Student: The target is an RTX toxin-activating lysine-acyltransferase from Gammaproteobacteria, possibly just one domain of it.

Target sequence: MNTIRVVCPSCFPDKDWSESEVLGSMVWLWHHDTLRQDATLPEIIGFLMPPIKLRQFILFYDSDRPIGYISWANFNATAESLYKKSHFNLLDNEQYWNCGDRTWIIDYFAPFGDYKKILNLSREMFPRSVVRFLKHKELQSKERTVFLYRGIDVSRAEMHSWDQKYPLGIE

Starting minibinder: SDDDDDDEELKKLMLQMAKEQLKEARKKAEDDGDGKSVSQVFFENIQRWTFLQFPFDDDDDDDQPGIEYEIDEDGNVLRRRERR

Predicted starting complex, target first:
């Protein structure tokens, strides 16, 4: 029995949705997390409204309860180069959220533990996509890992070809 | 206690330290009036802590990515690994 519902305007462009309801649900999720509950309003708006306005998110509900969301940016090579730097942020750089073909997961948040569930659903919803995401190796490490992640219909060979088309850190 | 209990206590301590560091960084940025956005500290911590929860580590899961890069804090690529 699957009761998961989604708000994803890019996947369902004919379905009505509300920016304020989406923002409210995402902020409601934030207040359940130790670090995010201290966010200022400018941080909330600057981090959440660009992907909402650009329709670059999926918000997941279990019935009426939000359980998590994924948001992404579409970088060009310049924005990607900047995003890799540890001190870069998108809050003051809204122009980079949708400026190219290099898609990166920017936020991936499920404070009640549903991380794998929503990630697996996203692979089915975007079955032909290849994306990058940034992961810290350890809390104290300054080294980070960039993973490629793919939809369910993308082979490893296709992912390798995509990576060669958009090489990370070359040029 | 055993090593597993110590690890959980260490994670709790590190999370509290991250929260305190964020609070102090906001205060310092406010007091100094420096050119850095207050949001830089927030964004760095959110990125650090959020993506530690990503379920696909380098373990032997079938869902592991076939390509990964190791990068430093300045964004330089240190290593690229492939699986075929």
């Amino acid at each position: 029995m699957n009761t998961i519902r989604v708000v994803c305007p890019s996947c369902f462009p004919d379905k009505d949705w509300s920016e304020s309801e989406v923002l409210g649900s995402m902020v409601w999720l934030w207040h359940h997390d130790t670090l995010r509950q201290d966010a200022t309003l400018p941080e909330i708006i600057g981090f959440l409204m660009p992907p909402i306005k650009l329709r670059q998110f999926i918000l997941f509900y279990d019935s009426d309860r939000p359980i998590g969301y994924i948001s992404w940016a579409n970088f060009n090579a310049t924005a990607e180069s900047l995003y890799k730097k540890s001190h870069f942020n998108l809050l003051d750089n809204e122009q980079y959220w949708n400026c190219g073909d290099r898609t990166w997961i920017i936020d991936y948040f499920a404070p009640f533990g549903d991380y794998k569930k929503i990630l697996n659903l996203s692979r089915e919803m975007f079955p032909r996509s290849v994306v990058r995401f940034l992961k810290h190796k350890e809390l104290q490490s300054k080294e980070r890992t960039v993973f490629l992640y793919r939809g369910i219909d993308v082979s490893r060979a296709e992912m390798h070809s995509w990576d060669q088309k958009y090489p990370l850190g070359i040029e | 206690s055993d090593d597993d209990d110590d690890d959980e206590e260490l994670k709790k301590l590190m999370l509290q330290m991250a929260k305190e560091q964020l609070k102090e960084a906001r205060k310092k940025a406010e007091d100094d009036g420096d050119g850095k956005s207050v949001s830089q500290v927030f964004f760095e911590n959110i990125q650090r802590w959020t993506f530690l929860q990503f379920p696909f580590d380098d373990d032997d899961d079938d869902d592991q990515p076939g390509i990964e890069y190791e990068i430093d804090e300045d964004g330089n690529v240190l290593r690229r690994r492939e699986r075929r």

Tutor: Every structure and every effect on binding described here comes from computation, not experiment.

Student: The first step changes the binder from S to I at position 39, L to H at 52 and I to S at 71. What happens?

Tutor: S39 hardly meets the target, L52 lies against target E138 and L139, and I71 against target K84, L134, R144 and V146. The design is predicted to bind more weakly, so the start remains the reference. I39 gains target L91, but H52 loosens and S71 keeps only a backbone hydrogen bond to target R144. The lost packing probably outweighs the gain.

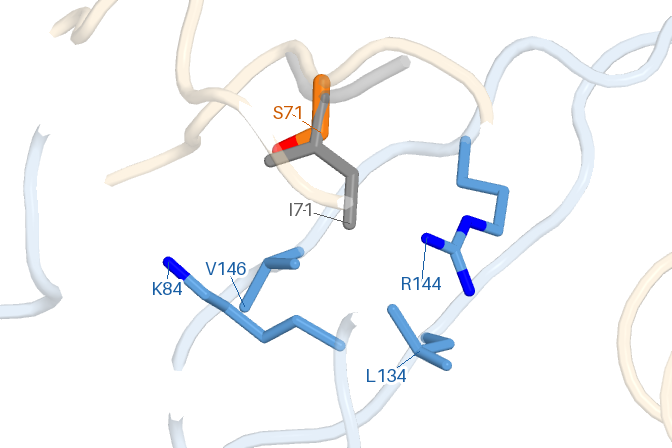
I to S at position 71 beside target K84, L134, R144 and V146, with the old side chain gray, the new orange and target residues blue. Each close-up shows one of several predicted models, with close polar atoms joined by dashes; a bond that most other predictions lack is treated as absent in the text.

Student: What about M to L at position 14, R to L at 48 and F to H at 54?

Tutor: M14 touches target L139, R48 target H136 and L139, and F54 target Y108, L119 and F133. Predicted binding is about the same, and the reference stays. L14 loosens, L48 keeps both neighbours without arginine's hydrogen bond, and H54 hydrogen-bonds to target Y115 instead. Gains and losses may cancel.

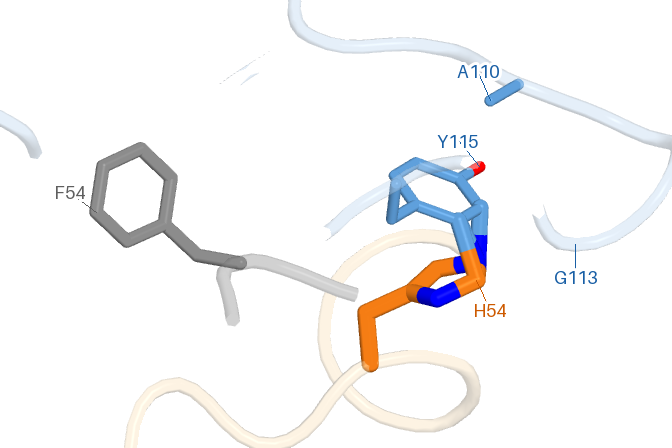
F to H at position 54 near target A110, G113 and Y115, with the old binder laid onto the new pose.

Student: And R to N at position 26, G to F at 66 and L to P at 78?

Tutor: R26 forms a salt bridge with target E43, G66 makes little contact, and L78 rests on target E143. By the model, this version is less likely to bind, and it is dropped. F66 reaches target F147, but the salt bridge and the contact at 78 vanish. Proline may also disturb the binder's second strand.

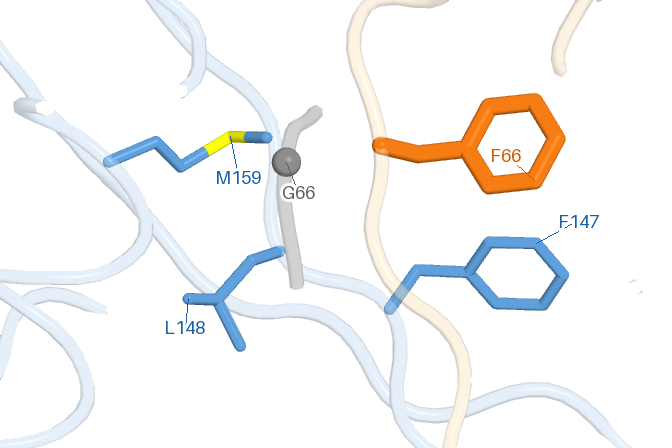
G to F at position 66 near target F147, L148 and M159, with the old binder laid onto the new pose.

Student: Next come A to L at position 18, F to Y at 54 and D to A at 63.

Tutor: A18 only grazes target L35, and D63 target R123, while F54 sits against target Y108, L119 and F133. The result is predicted to bind more tightly and becomes the reference. L18 now presses against target L35, Y54 moves to target F109, A110 and Y115, and A63 stays peripheral. Better hydrophobic packing is plausible, though no substitution can be credited alone.

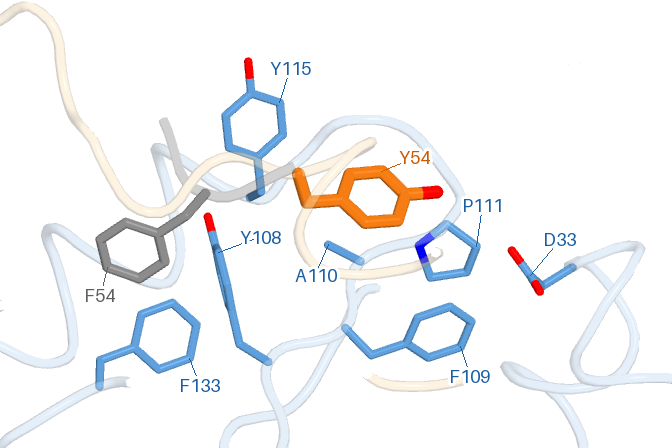
F to Y at position 54 among target Y108, F109, A110, Y115 and F133.

Student: What does I to E at position 71 do by itself?

Tutor: I71 nestles against target K84, R144 and V146 and shares a backbone hydrogen bond with that arginine. The variant is predicted to bind more weakly and is discarded. E71 loses both the packing and the bond. Despite the positive residues nearby, it forms no salt bridge, so apparently nothing repays the loss.

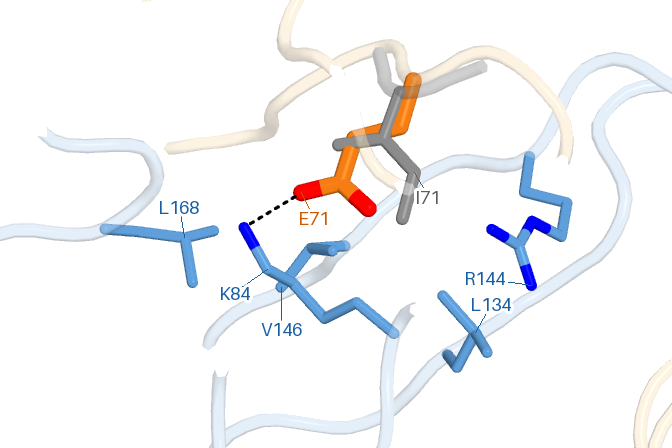
I to E at position 71 beside target K84, L134, R144, V146 and L168.

Student: How about E to P at position 68, D to E at 72 and R to V at 84?

Tutor: E68 lies across target T145 and F147, D72's backbone bonds to target R144, and R84 skims target R156. The predicted effect is negligible, so the reference holds. All three replacements make little or no contact, suggesting that the old contacts are dispensable or offset by binder Q40 newly engaging target F88.

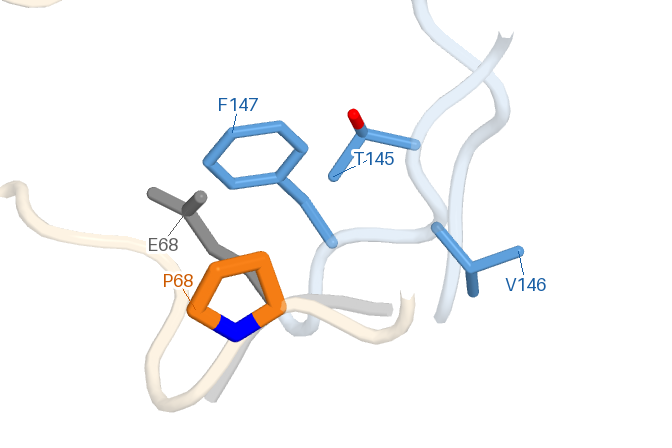
E to P at position 68 beside target T145, V146 and F147.

Student: And S to R at position 39 alone?

Tutor: In the reference, S39 touches target L91. With arginine the design is more likely to bind, by the model, and it is carried forward. R39 keeps that contact and adds a salt bridge with target D92. Its long chain seems to suit the leucine while delivering a positive charge to the acid next door.

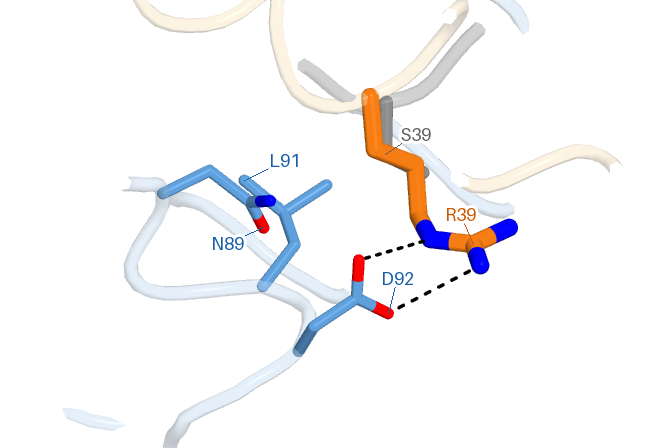
S to R at position 39 beside target N89, L91 and D92.

Student: What follows from F to P at position 43, P to D at 65 and E to D at 82?

Tutor: F43 is embedded among target F47, Y83, N89, L90, L91 and I106. P65 touches target F147, L148 and M159, and E82 hydrogen-bonds to target H160. This design is predicted to bind far more weakly and is set aside. P43 holds no lasting contact and the binder shifts, although D65 and D82 both form salt bridges with target R156. Removing a buried ring and putting proline in a helix probably does most of the harm.

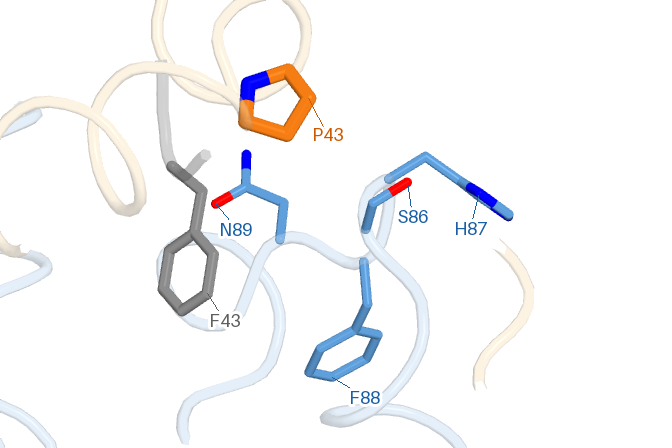
F to P at position 43 near target S86, H87, F88 and N89, with the old binder laid onto the new pose.

Student: Then there are K to A at position 36, F to Q at 51 and G to D at 66.

Tutor: K36 just brushes target D92, and G66 target M159, while F51 leans on target K135. Together the substitutions are predicted to tighten binding, giving a new reference. A36 changes little. Q51 hydrogen-bonds to the backbone of target L134 and H136, and D66 pairs backbones with target L148 and forms a salt bridge with target R150. Either set of well-matched polar contacts could explain the gain.

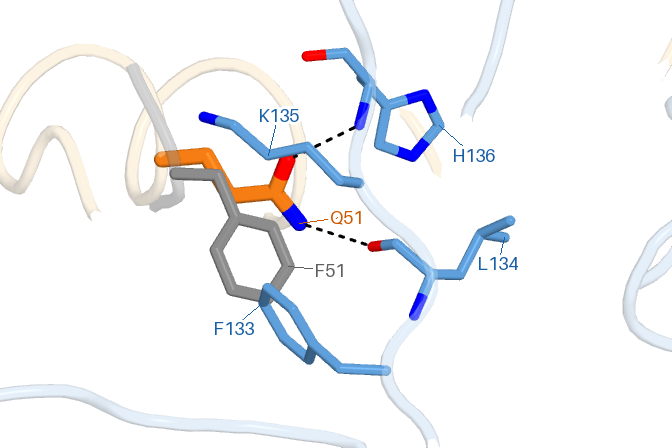
F to Q at position 51 beside target F133, L134, K135 and H136.

Student: What of T to Y at position 50, F to P at 56 and E to T at 68?

Tutor: T50 hydrogen-bonds to target R36, F56 lies against target Y108 and F133, and E68 against target T145 and F147. The model makes binding less likely, so none is kept. T68 retains its neighbours, but Y50 trades its hydrogen bond for contact with target F133, and P56 comes away. Those two changes are the likelier causes.

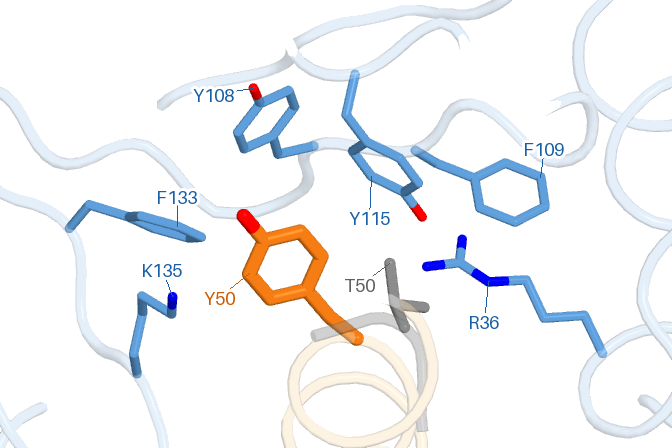
T to Y at position 50 among target R36, Y108, F109, Y115, F133 and K135.

Student: And W to I at position 49, P to I at 65 and Y to P at 69?

Tutor: W49 hydrogen-bonds to target D33 and touches target L35, and P65 meets target F147 and Y149. Y69 pairs backbones with target V146, touches target L168 and hydrogen-bonds to target D163. Predicted binding is far weaker, and the reference stands. I49 keeps only the leucine contact, I65 loosens, and P69 retains just target L168. Proline has no backbone NH to donate, so broken strand pairing probably contributes.

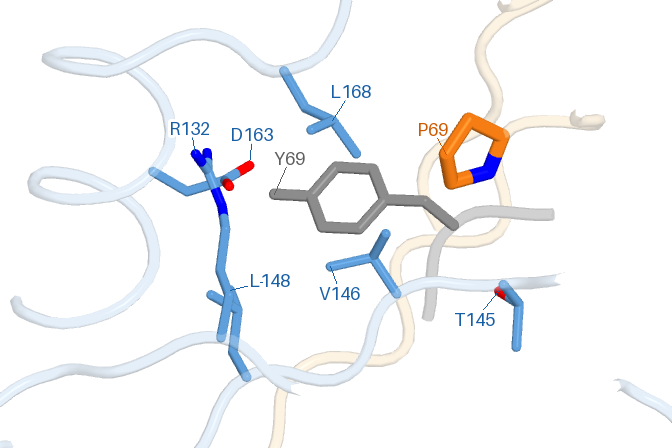
Y to P at position 69 near target R132, T145, V146, L148, D163 and L168.

Student: How do F to K at position 42, D to E at 66 and Y to V at 69 fare?

Tutor: F42 sits among target W30, A39, E43 and L91. D66 engages target L148 and R150, and Y69 target V146, D163 and L168. This combination is predicted to bind more weakly and is not adopted. The binder shifts, and K42 keeps only target E43. E66 and V69 preserve strand pairing but lose hydrogen bonds to the target's R150 backbone and D163, respectively. Lysine probably suits that mostly hydrophobic patch poorly.

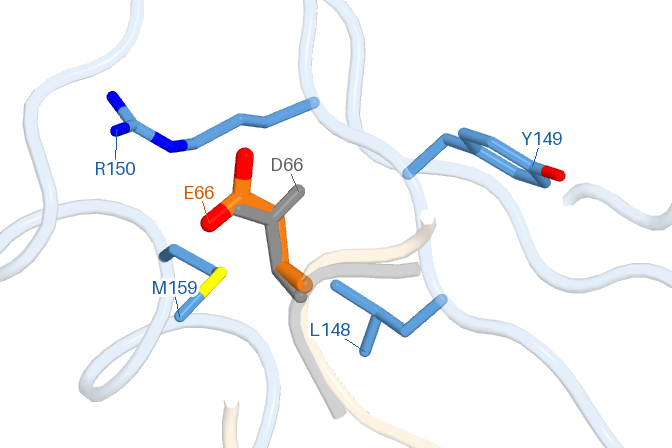
D to E at position 66 beside target L148, Y149, R150 and M159.

Student: What about R to P at position 26, D to Q at 60 and E to Q at 82?

Tutor: The old residues form salt bridges with target E43, K116 and R156, respectively. By the model, the variant is far less likely to bind, and it is rejected. All three bridges disappear, though Q82 still hydrogen-bonds to target H160. Proline may also distort the binder's first helix, which loses other contacts.

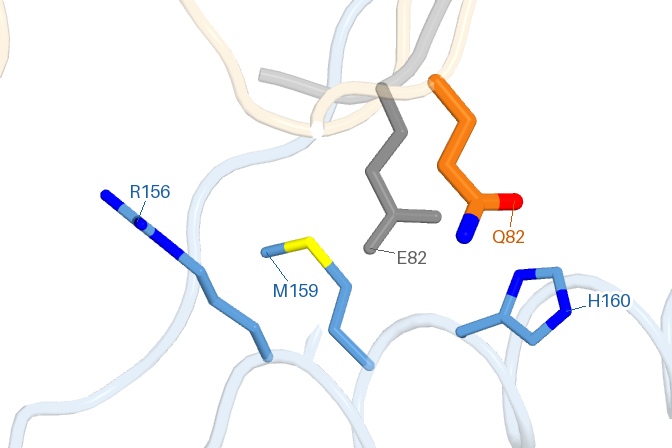
E to Q at position 82 beside target R156, M159 and H160.

Student: And E to T at position 68, this time alone?

Tutor: E68 rests on target T145 and F147. The design is predicted to bind about as tightly, leaving the reference unchanged. T68 keeps target F147, so glutamate seems unnecessary here. That supports attributing the earlier loss to positions 50 and 56.

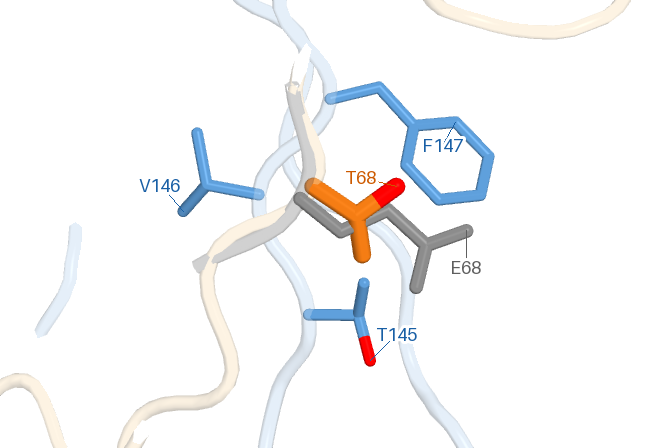
E to T at position 68 beside target T145, V146 and F147.

Student: What happens with L to V at position 10, I to Q at 71 and R to F at 84?

Tutor: L10 has no lasting contact, I71 lies against target K84, R144 and V146, and R84 is near the like-charged target R150. Predicted binding hardly moves, so the reference remains. V10 and F84 contribute little contact, while Q71 hydrogen-bonds to target K84 and R144. These bonds may replace isoleucine's packing, as serine and glutamate did not, though removing the repulsion at 84 could also compensate.

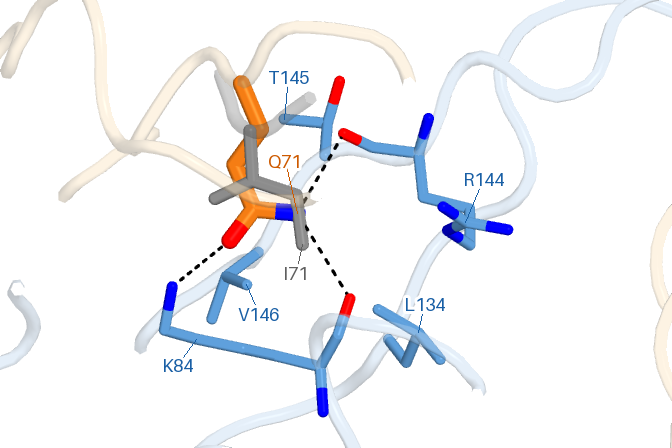
I to Q at position 71 beside target K84, L134, R144, T145 and V146.

Student: Which design is best overall?

Tutor: The one carrying L18, A36, R39, Q51, Y54, A63 and D66. It is predicted to bind far more tightly than the start, with a confidently modelled interface.

Final sequence: SDDDDDDEELKKLMLQMLKEQLKEARKKAEDDGDGASVRQVFFENIQRWTQLQYPFDDDDDDAQPDIEYEIDEDGNVLRRRERR

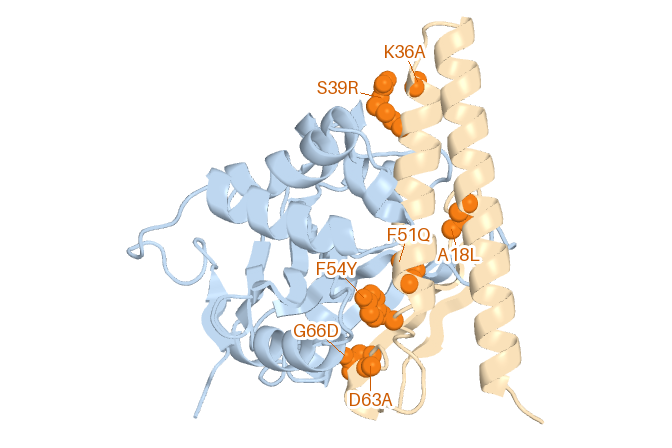
The whole final complex, with the target pale blue, the binder pale orange and side chains that differ from the start as orange spheres.

Student: So what does this target want from a binder?

Tutor: The predictions favor hydrophobic helix faces, with binder L18 and W49 against target L35 and aromatic rings at 42 and 43. They also favor a strand paired with target R144 to L148, carrying tyrosine at 69 and isoleucine, or perhaps glutamine, at 71. Position 68 is tolerant.

Around these, they favor complementary charges: binder R39 for target D92, R26 for E43, D60 for K116, D66 for R150 and E82 for R156. Hydrogen-bonding side chains suit binder positions 50 and 51, and rings suit 54 and 56. Only the substitutions R39, E71 and T68 appear alone, so the rest is less certain.

They argue against proline at binder positions 26, 43, 69 or 78, against losing the salt bridges, and against giving up packing at 42, 56 or 71 without enough in return.